Student: The target, a thiol-disulfide isomerase/thioredoxin from Paenibacillus, poses a mixed chemical problem: its site sets a tryptophan, a proline and exposed loop backbone among charged side chains. How does a 77-residue minibinder meet both kinds of surface?

Target sequence: MNRIDNQQQFQDEIAQDKYTIMKFDATWCPDCKNLDRFIGDIVSEHKDKSFFAVDSEQFDTLAEKYDVRGIPSLLVFRNGQKLDHLHSKFAKTPTQIREYLNKLAVSSAGK

Starting binder: SPEEAYREHMRRLERVMREVFEEFAERWARKGPTEEQLRRFAEEFRRFWRRMREYPPEDFRRMLMAFMEHFEREHLQ

Computed backbone of the complex, before any changes:
């Protein structure tokens, strides 16, 4: 999963006309490390979506702006707008994340 | 009441914090952290708290232990 390197990149990626999933994490976070062990397979199943990891310590302002209160959290964006938020307590197992992503509409407007 | 439950939750988290900080206290004291390092700890801990204060105490403990070990490794060597 690619990581966000700067604020402008974050803004450019969420502005796309497709679902962009921002995973907020931290290097110290054991639950984030556990998620990282299985999220790659799930990402490969959802090629219609973009996925990025965002360090909540480095990007504290973004984490505050979008109300990130647990990590890891998955935030869903499209056309510059936050559309949904998967809270960390519901982002613990492969099944939880697969079911969540499968319920999202196909991004890129059916393209 | 919801207020009593919140106060009890806060008391449990405060107990966890005390226990975890005590586990690191002697080791950190020997490292002799500077005022700048302690200010950085306070800033990073404030962000940690904002993220974790609603977690059940056992999860909070696990996350706090990881946070302390990370800070020690990255900033107090």
């Amino acid at each position: 999963m690619n990581r966000i390197d700067n604020q402008q990149q974050f803004q450019d990626e969420i502005a796309q006309d497709k679902y962009t999933i921002m995973k907020f994490d931290a290097t110290w976070c054991p639950d984030c490390k556990n998620l990282d062990r299985f999220i790659g397979d799930i990402v490969s199943e959802h090629k219609d979506k973009s996925f990025f990891a965002v360090d909540s310590e480095q990007f504290d302002t973004l984490a505050e702006k979008y109300d990130v209160r647990g990590i890891p959290s998955l935030l869903v964006f499209r056309n510059g707008q936050k559309l949904d938020h998967l809270h960390s307590k519901f982002a613990k197992t492969p099944t939880q994340i697969r079911e969540y992503l499968n319920k999202l509409a196909v991004s890129s407007a059916g393209k | 009441s919801p207020e009593e439950a919140y106060r009890e939750h806060m008391r449990r988290l405060e107990r966890v914090m005390r226990e975890v900080f005590e586990e690191f206290a002697e080791r950190w004291a020997r490292k002799g952290p500077t005022e700048e390092q302690l200010r950085r700890f306070a800033e990073e801990f404030r962000r940690f708290w904002r993220r974790m204060r609603e977690y059940p105490p056992e999860d909070f403990r696990r996350m706090l232990m990881a946070f302390m070990e990370h800070f020690e490794r990255e900033h107090l060597q």

Tutor: The structures and binding effects we discuss are all computed, not measured in a laboratory. At the start, binder Phe48, Met52, Met63, Phe67 and His70 surround target Trp28, while arginines on the binder's second and third helices pair with acidic target residues. Each trial builds on the baseline, the best design so far, and is compared with it.

Student: Suppose the binder takes two substitutions, methionine 17 to isoleucine and tyrosine 55 to methionine. What happens to binding?

Tutor: Predicted binding increases, and both enter the baseline. In the binder's loop, Met55 gives up tyrosine's hydrogen bonds to target Ser88 and the Ile71 backbone, resting on target Gly70 instead. Binder Arg51 gains a backbone-to-backbone hydrogen bond with that glycine and contact with target Ala63, while binder Asp59 pairs with target Lys92. Position 17, in the first helix, makes no steady contact, so the loop is the likelier cause, though neither substitution is isolated.

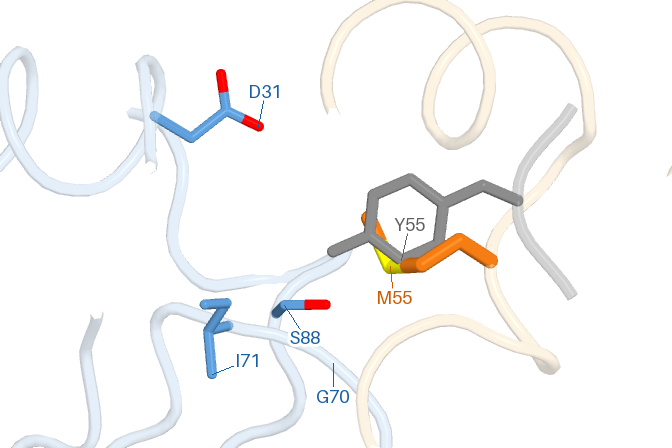
Tyrosine 55 to methionine, with the old side chain gray, the new one orange, and target Asp31, Gly70, Ile71 and Ser88 blue. In every panel, a dashed line is a polar contact in that particular model; the discussion ignores those that don't recur across predictions.

Student: Tell me whether arginine 50 to methionine, with alanine 66 to valine, affects binding.

Tutor: It seems to: predicted binding weakens sharply, and the binder cannot be placed reliably. In the baseline, Arg50 on the second helix forms a salt bridge with target Asp60, and Ala66 on the third lies against target Pro30. Lost charge, added bulk or both could be responsible.

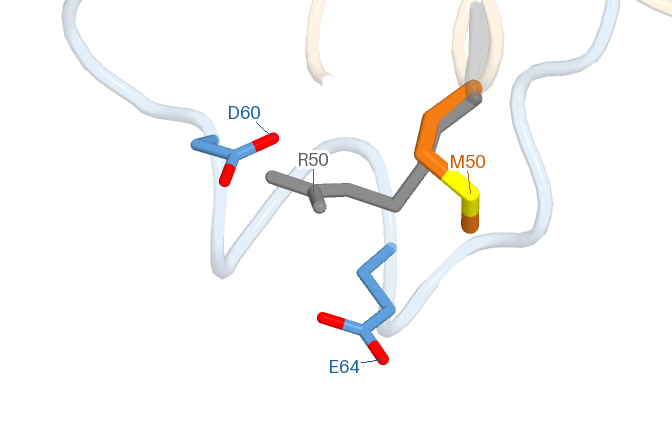
Arginine 50 to methionine, with target Asp60 and Glu64.

Student: Is the interaction likely to be reinforced by arginine 51 to methionine plus phenylalanine 67 to serine?

Tutor: No, it is predicted to be badly undermined, with no dependable model of the complex. Binder Arg51, on the second helix, bridges to target Asp60 and Glu64 in the baseline, and Phe67 leans on target Trp28. Methionine cannot form salt bridges, and serine offers little to an aromatic ring, but the blame cannot be divided.

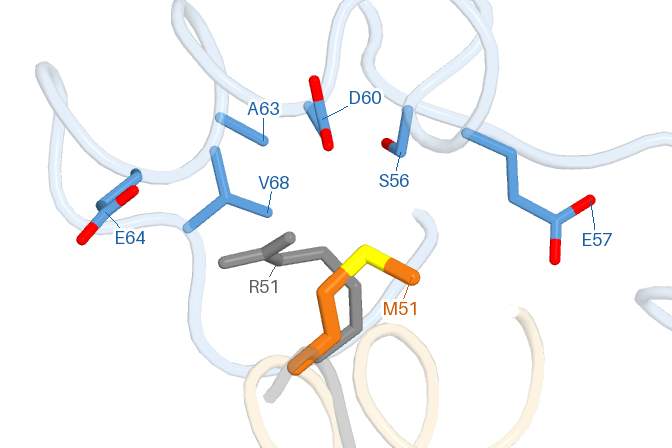
Arginine 51 to methionine, with target Asp60, Ala63, Glu64 and Val68.

Student: Does arginine 51 to methionine with aspartate 59 to tryptophan show enhanced affinity over the baseline?

Tutor: No, predicted affinity is greatly diminished, again without a trustworthy bound arrangement. Besides removing the arginine's charge, this replaces the third-helix partner of target Lys92 with a large neutral ring. Both failed pairs contain Met51, but that does not establish it as the cause.

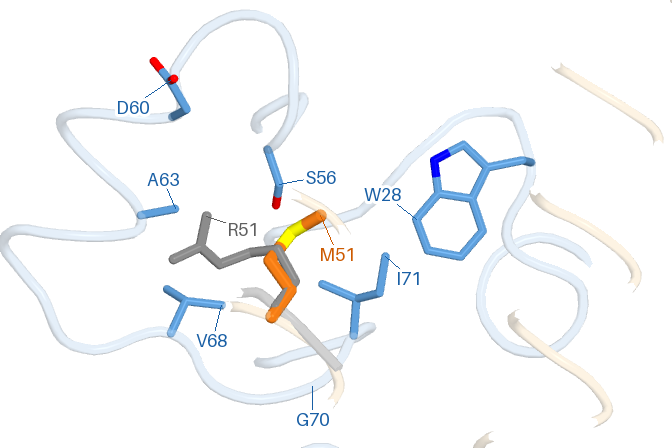
Arginine 51 to methionine, with target Trp28, Asp60, Val68 and Ile71.

Student: Should arginine 50 to tyrosine, alone, bind worse than the baseline?

Tutor: Yes, far worse in the prediction. The salt bridge to target Asp60 disappears, and the tyrosine only grazes target Arg69. Binder Arg51 also shifts its packing from target Ala63 to Ile71. This single substitution suggests that position 50 needs a positive charge facing the target's acidic helix.

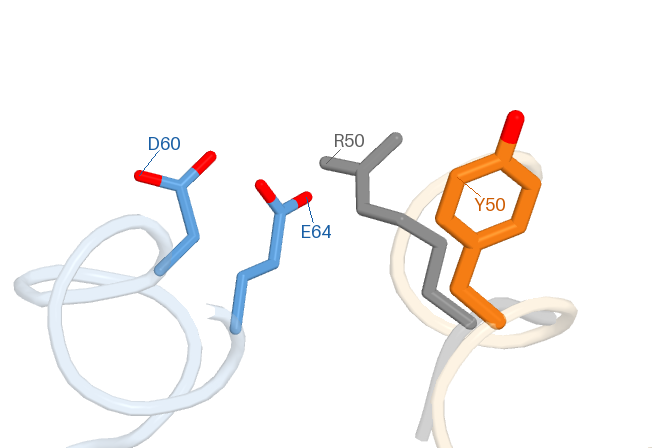
Arginine 50 to tyrosine, with target Asp60 and Glu64.

Student: What happens if arginine 50 to tyrosine comes with methionine 55 to tyrosine?

Tutor: Computed binding decreases steeply. Binder Tyr50 now hydrogen-bonds to target Asp67 and lies on Arg69, and binder Tyr55 recovers its original hydrogen bonds. But position 50's salt bridge is gone, as is the backbone bond between binder Arg51 and target Gly70. The added hydrogen bonds apparently do not compensate.

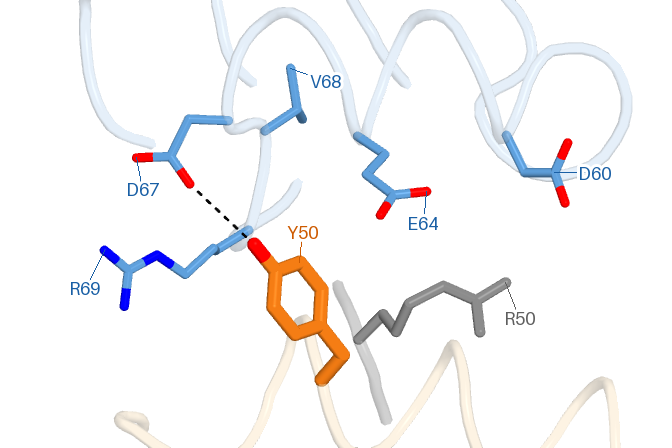
Arginine 50 to tyrosine, with target Asp60, Glu64, Asp67 and Arg69.

Student: Tell me whether glutamate 44 to histidine, with methionine 63 to valine, affects binding.

Tutor: It doesn't appear to in the prediction, so the baseline stands. Binder His44 brushes target Glu57, where glutamate has no steady contact. On the third helix, the shorter Val63 keeps target Trp28 and Pro30 but loses Cys29 and Asp31, while binder His70 gains a hydrogen bond to target Thr27. Small gains and losses may cancel.

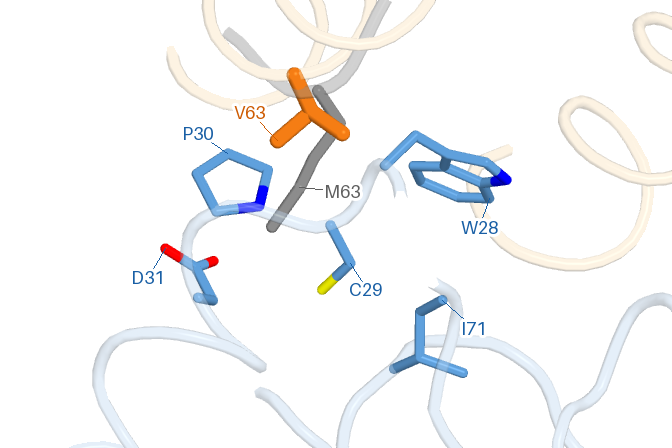
Methionine 63 to valine, with target Trp28, Cys29, Pro30 and Asp31.

Student: Is the interaction likely to be reinforced by arginine 47 to lysine and alanine 66 to lysine?

Tutor: No, it is expected to be undermined. Binder Lys47 still touches target Asp60 and adds a hydrogen bond to the target's Glu57 backbone, and binder Lys66 still meets target Pro30. These contacts do not explain the decline.

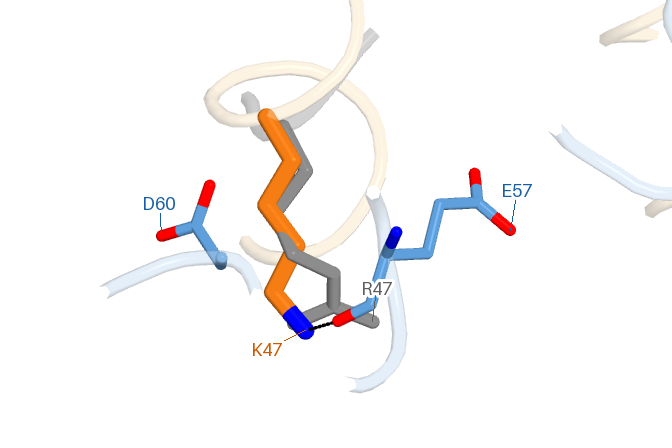
Arginine 47 to lysine, with target Glu57 and Asp60.

Student: Does the arginine 51 to isoleucine variant show enhanced affinity?

Tutor: No, modelled affinity is comparable, and it is not carried forward. Isoleucine loses the salt bridges to target Asp60 and Glu64 but settles against target Ser56, Gly70 and Ile71, keeping the backbone bond to Gly70. Binder Arg47 takes up a salt bridge with Asp60. Position 51 therefore seems able to trade charge for nonpolar packing.

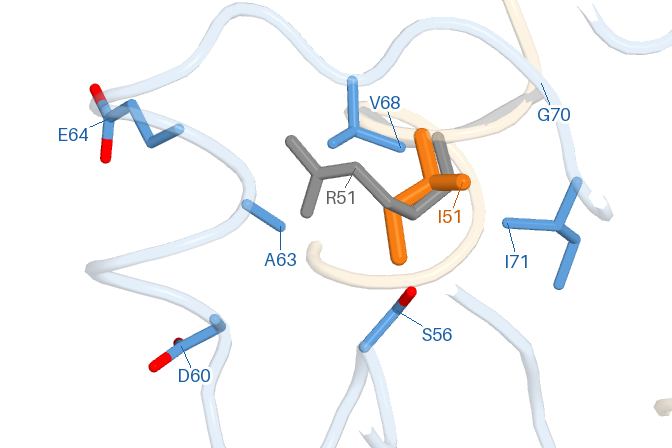
Arginine 51 to isoleucine, with target Ser56, Asp60, Glu64, Gly70 and Ile71.

Student: Should glutamate 54 to phenylalanine bind worse than the baseline?

Tutor: No, it is predicted to bind better, and it joins the baseline. This loop residue gives up its salt bridge with target Arg69 but stays against it. An aromatic face suits arginine's flat, charged group, and may be worth more than a salt bridge competing with water. Binder Met52, Pro56 and Arg62 also gain contacts with target Gly70, Lys89 and Pro30, respectively.

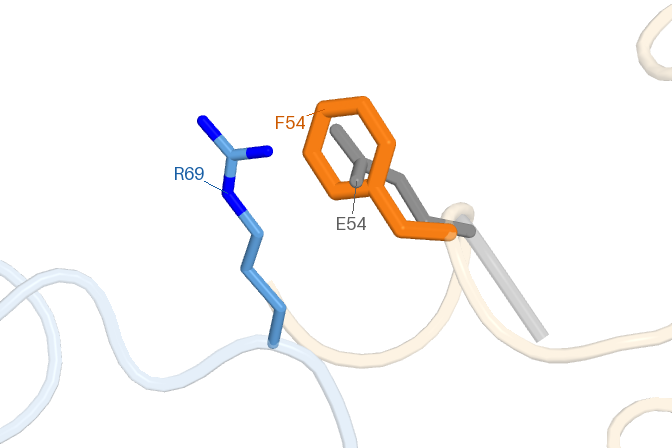
Glutamate 54 to phenylalanine, with target Arg69.

Student: What happens to binding with phenylalanine 48 to tyrosine and aspartate 59 to tryptophan?

Tutor: Predicted binding falls sharply, leaving no credible placement. In the baseline, Phe48 contacts target Trp28, and Asp59 pairs with target Lys92 despite lying near the target's like-charged Asp31. A hydroxyl may be awkward to bury, or the new tryptophan may not fit; this trial cannot say which.

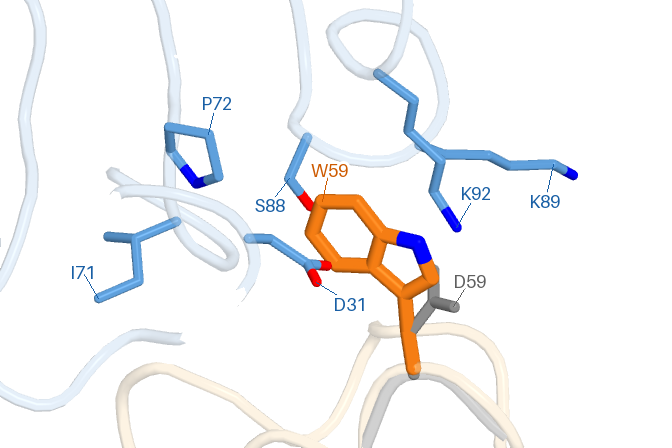
Aspartate 59 to tryptophan, overlaid on the earlier design's pose, with target Asp31, Ser88, Lys89 and Lys92.

Student: Tell me whether methionine 55 to isoleucine affects binding.

Tutor: It doesn't appear to: computed binding is about the same, and Met55 stays. The branched side chain only skims target Arg69, Gly70 and Ser88, where methionine rests on Gly70. Other shifts, including a hydrogen bond from binder Arg51 to the target's Val68 backbone, may offset the looser fit.

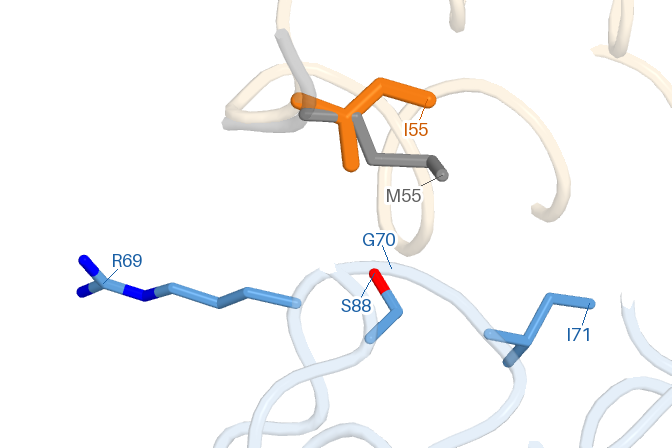
Methionine 55 to isoleucine, with target Arg69, Gly70, Ile71 and Ser88.

Student: Is the interaction likely to be reinforced by glutamate 44 to arginine with arginine 51 to leucine?

Tutor: Yes, it is predicted to be reinforced, and both enter the baseline. Binder Arg44, on the second helix, forms a new salt bridge with target Glu57. Binder Leu51 keeps target Val68 and the Gly70 backbone bond, and adds packing against target Trp28, Ser56 and Ile71. Binder Arg47 takes over the bridge to target Asp60. Charge and nonpolar surface both seem better placed, although neither substitution can take sole credit.

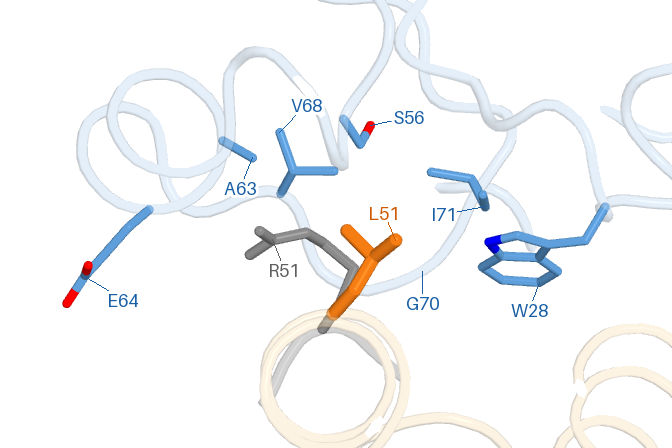
Arginine 51 to leucine, with target Trp28, Ser56, Val68, Gly70 and Ile71.

Student: Does methionine 52 to phenylalanine enhance affinity over this baseline?

Tutor: No, predicted affinity is diminished. The ring, on the second helix, keeps methionine's contacts with target Trp28 and Gly70 and reaches target Ile71, but binder Leu51 loses its own contact with Ile71. The rigid ring may crowd its neighbour.

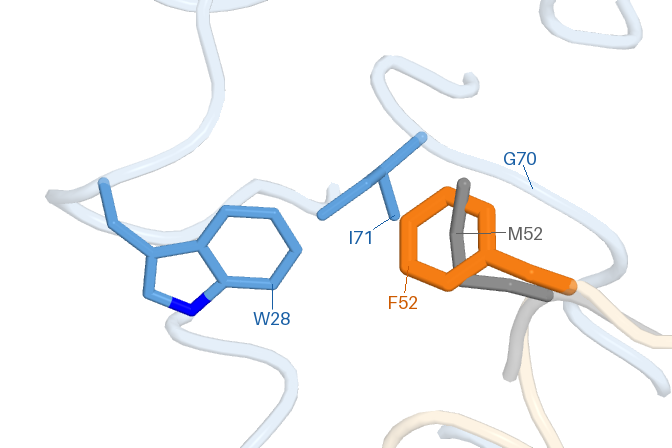
Methionine 52 to phenylalanine, with target Trp28, Gly70 and Ile71.

Student: Should methionine 63 to arginine with histidine 70 to threonine bind worse?

Tutor: Yes, it is expected to bind far worse, and no reliable complex emerges. Binder Met63 covers target Trp28, Cys29, Pro30 and Asp31 in the baseline, and binder His70 flanks Trp28. Putting a charge on that largely nonpolar patch could be costly, as could losing the histidine ring.

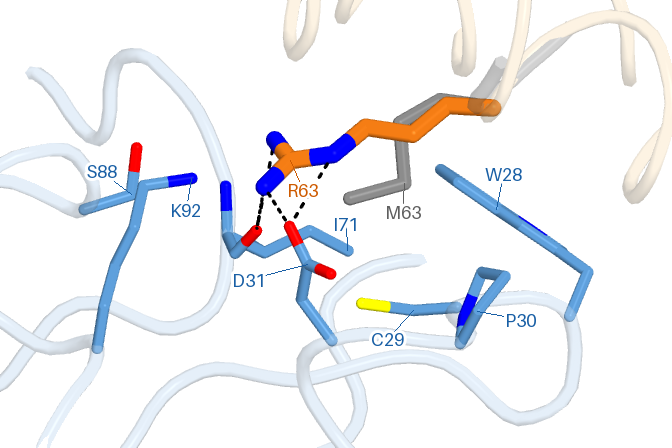
Methionine 63 to arginine, with target Trp28, Cys29, Pro30 and Asp31.

Student: What happens with arginine 44 to glycine and alanine 66 to isoleucine?

Tutor: Predicted binding decreases greatly, and the binder's position becomes uncertain. Glycine removes the partner of target Glu57 and tends to loosen helices, while isoleucine adds bulk where alanine meets target Pro30. Each larger residue at binder position 66 accompanies a loss, suggesting limited room, but always alongside another substitution.

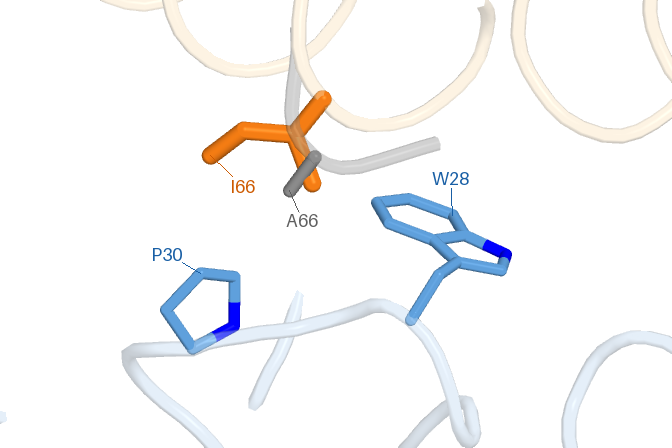
Alanine 66 to isoleucine, with target Trp28 and Pro30.

Student: Tell me whether arginine 44 to tryptophan, with arginine 62 to methionine, affects binding.

Tutor: It seems to: modelled binding weakens severely. Binder Trp44 lies against target Glu57, and binder Met62, on the third helix, against target Pro30, but the salt bridges to target Glu57 and Asp31 are gone. Packing apparently cannot replace them, even with relief from the like charge of target Lys92 near position 62.

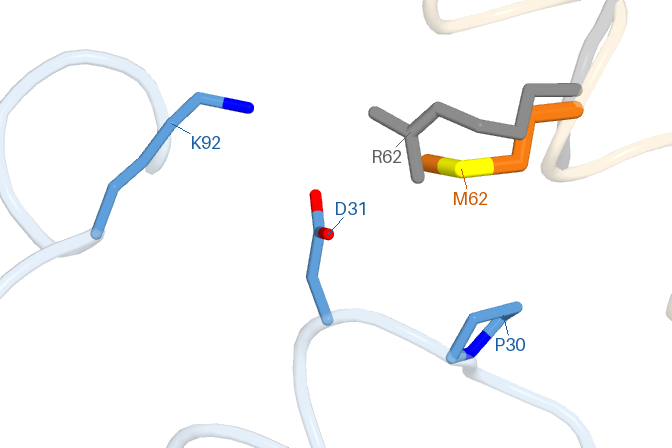
Arginine 62 to methionine, with target Pro30, Asp31 and Lys92.

Student: Which design comes out best overall?

Tutor: The one carrying methionine 17 to isoleucine, glutamate 44 to arginine, arginine 51 to leucine, glutamate 54 to phenylalanine and tyrosine 55 to methionine. It is predicted to bind far better than the start, with a confidently modelled interface.

Final binder: SPEEAYREHMRRLERVIREVFEEFAERWARKGPTEEQLRRFAERFRRFWRLMRFMPPEDFRRMLMAFMEHFEREHLQ

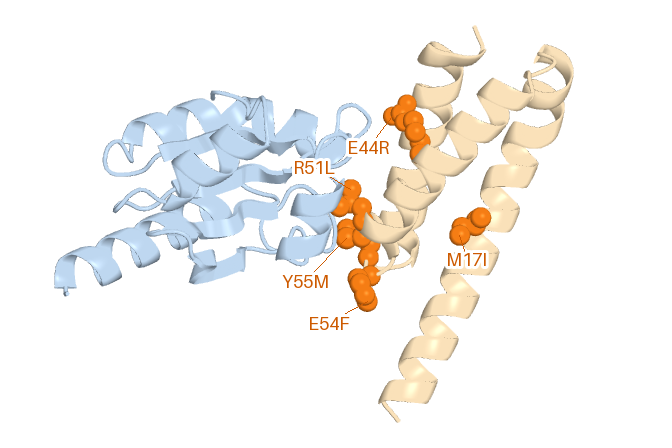
The final complex, with the target pale blue, the binder pale orange and side chains that differ from the start as orange spheres.

Student: What does this target want from a binder?

Tutor: The predictions favor a largely nonpolar centre with a positive rim. Binder Phe48, Leu51, Met52, Met63, Phe67 and His70 enclose target Trp28, with small Ala66 against target Pro30. Binder position 51 suits an aliphatic side chain, its backbone bonded to target Gly70. In the binder's loop, an aromatic at 54 suits target Arg69, and methionine or isoleucine serves at 55. Around these, binder arginines 44, 47, 50 and 62 pair with target Glu57, Asp60, Glu64 and Asp31, respectively.

The predictions argue against neutralizing that rim, most clearly at binder position 50, and against phenylalanine at 52. With less certainty, because the evidence comes from paired substitutions, they also disfavor bulk at 59 or 66 and more polar residues in the binder's cluster around target Trp28.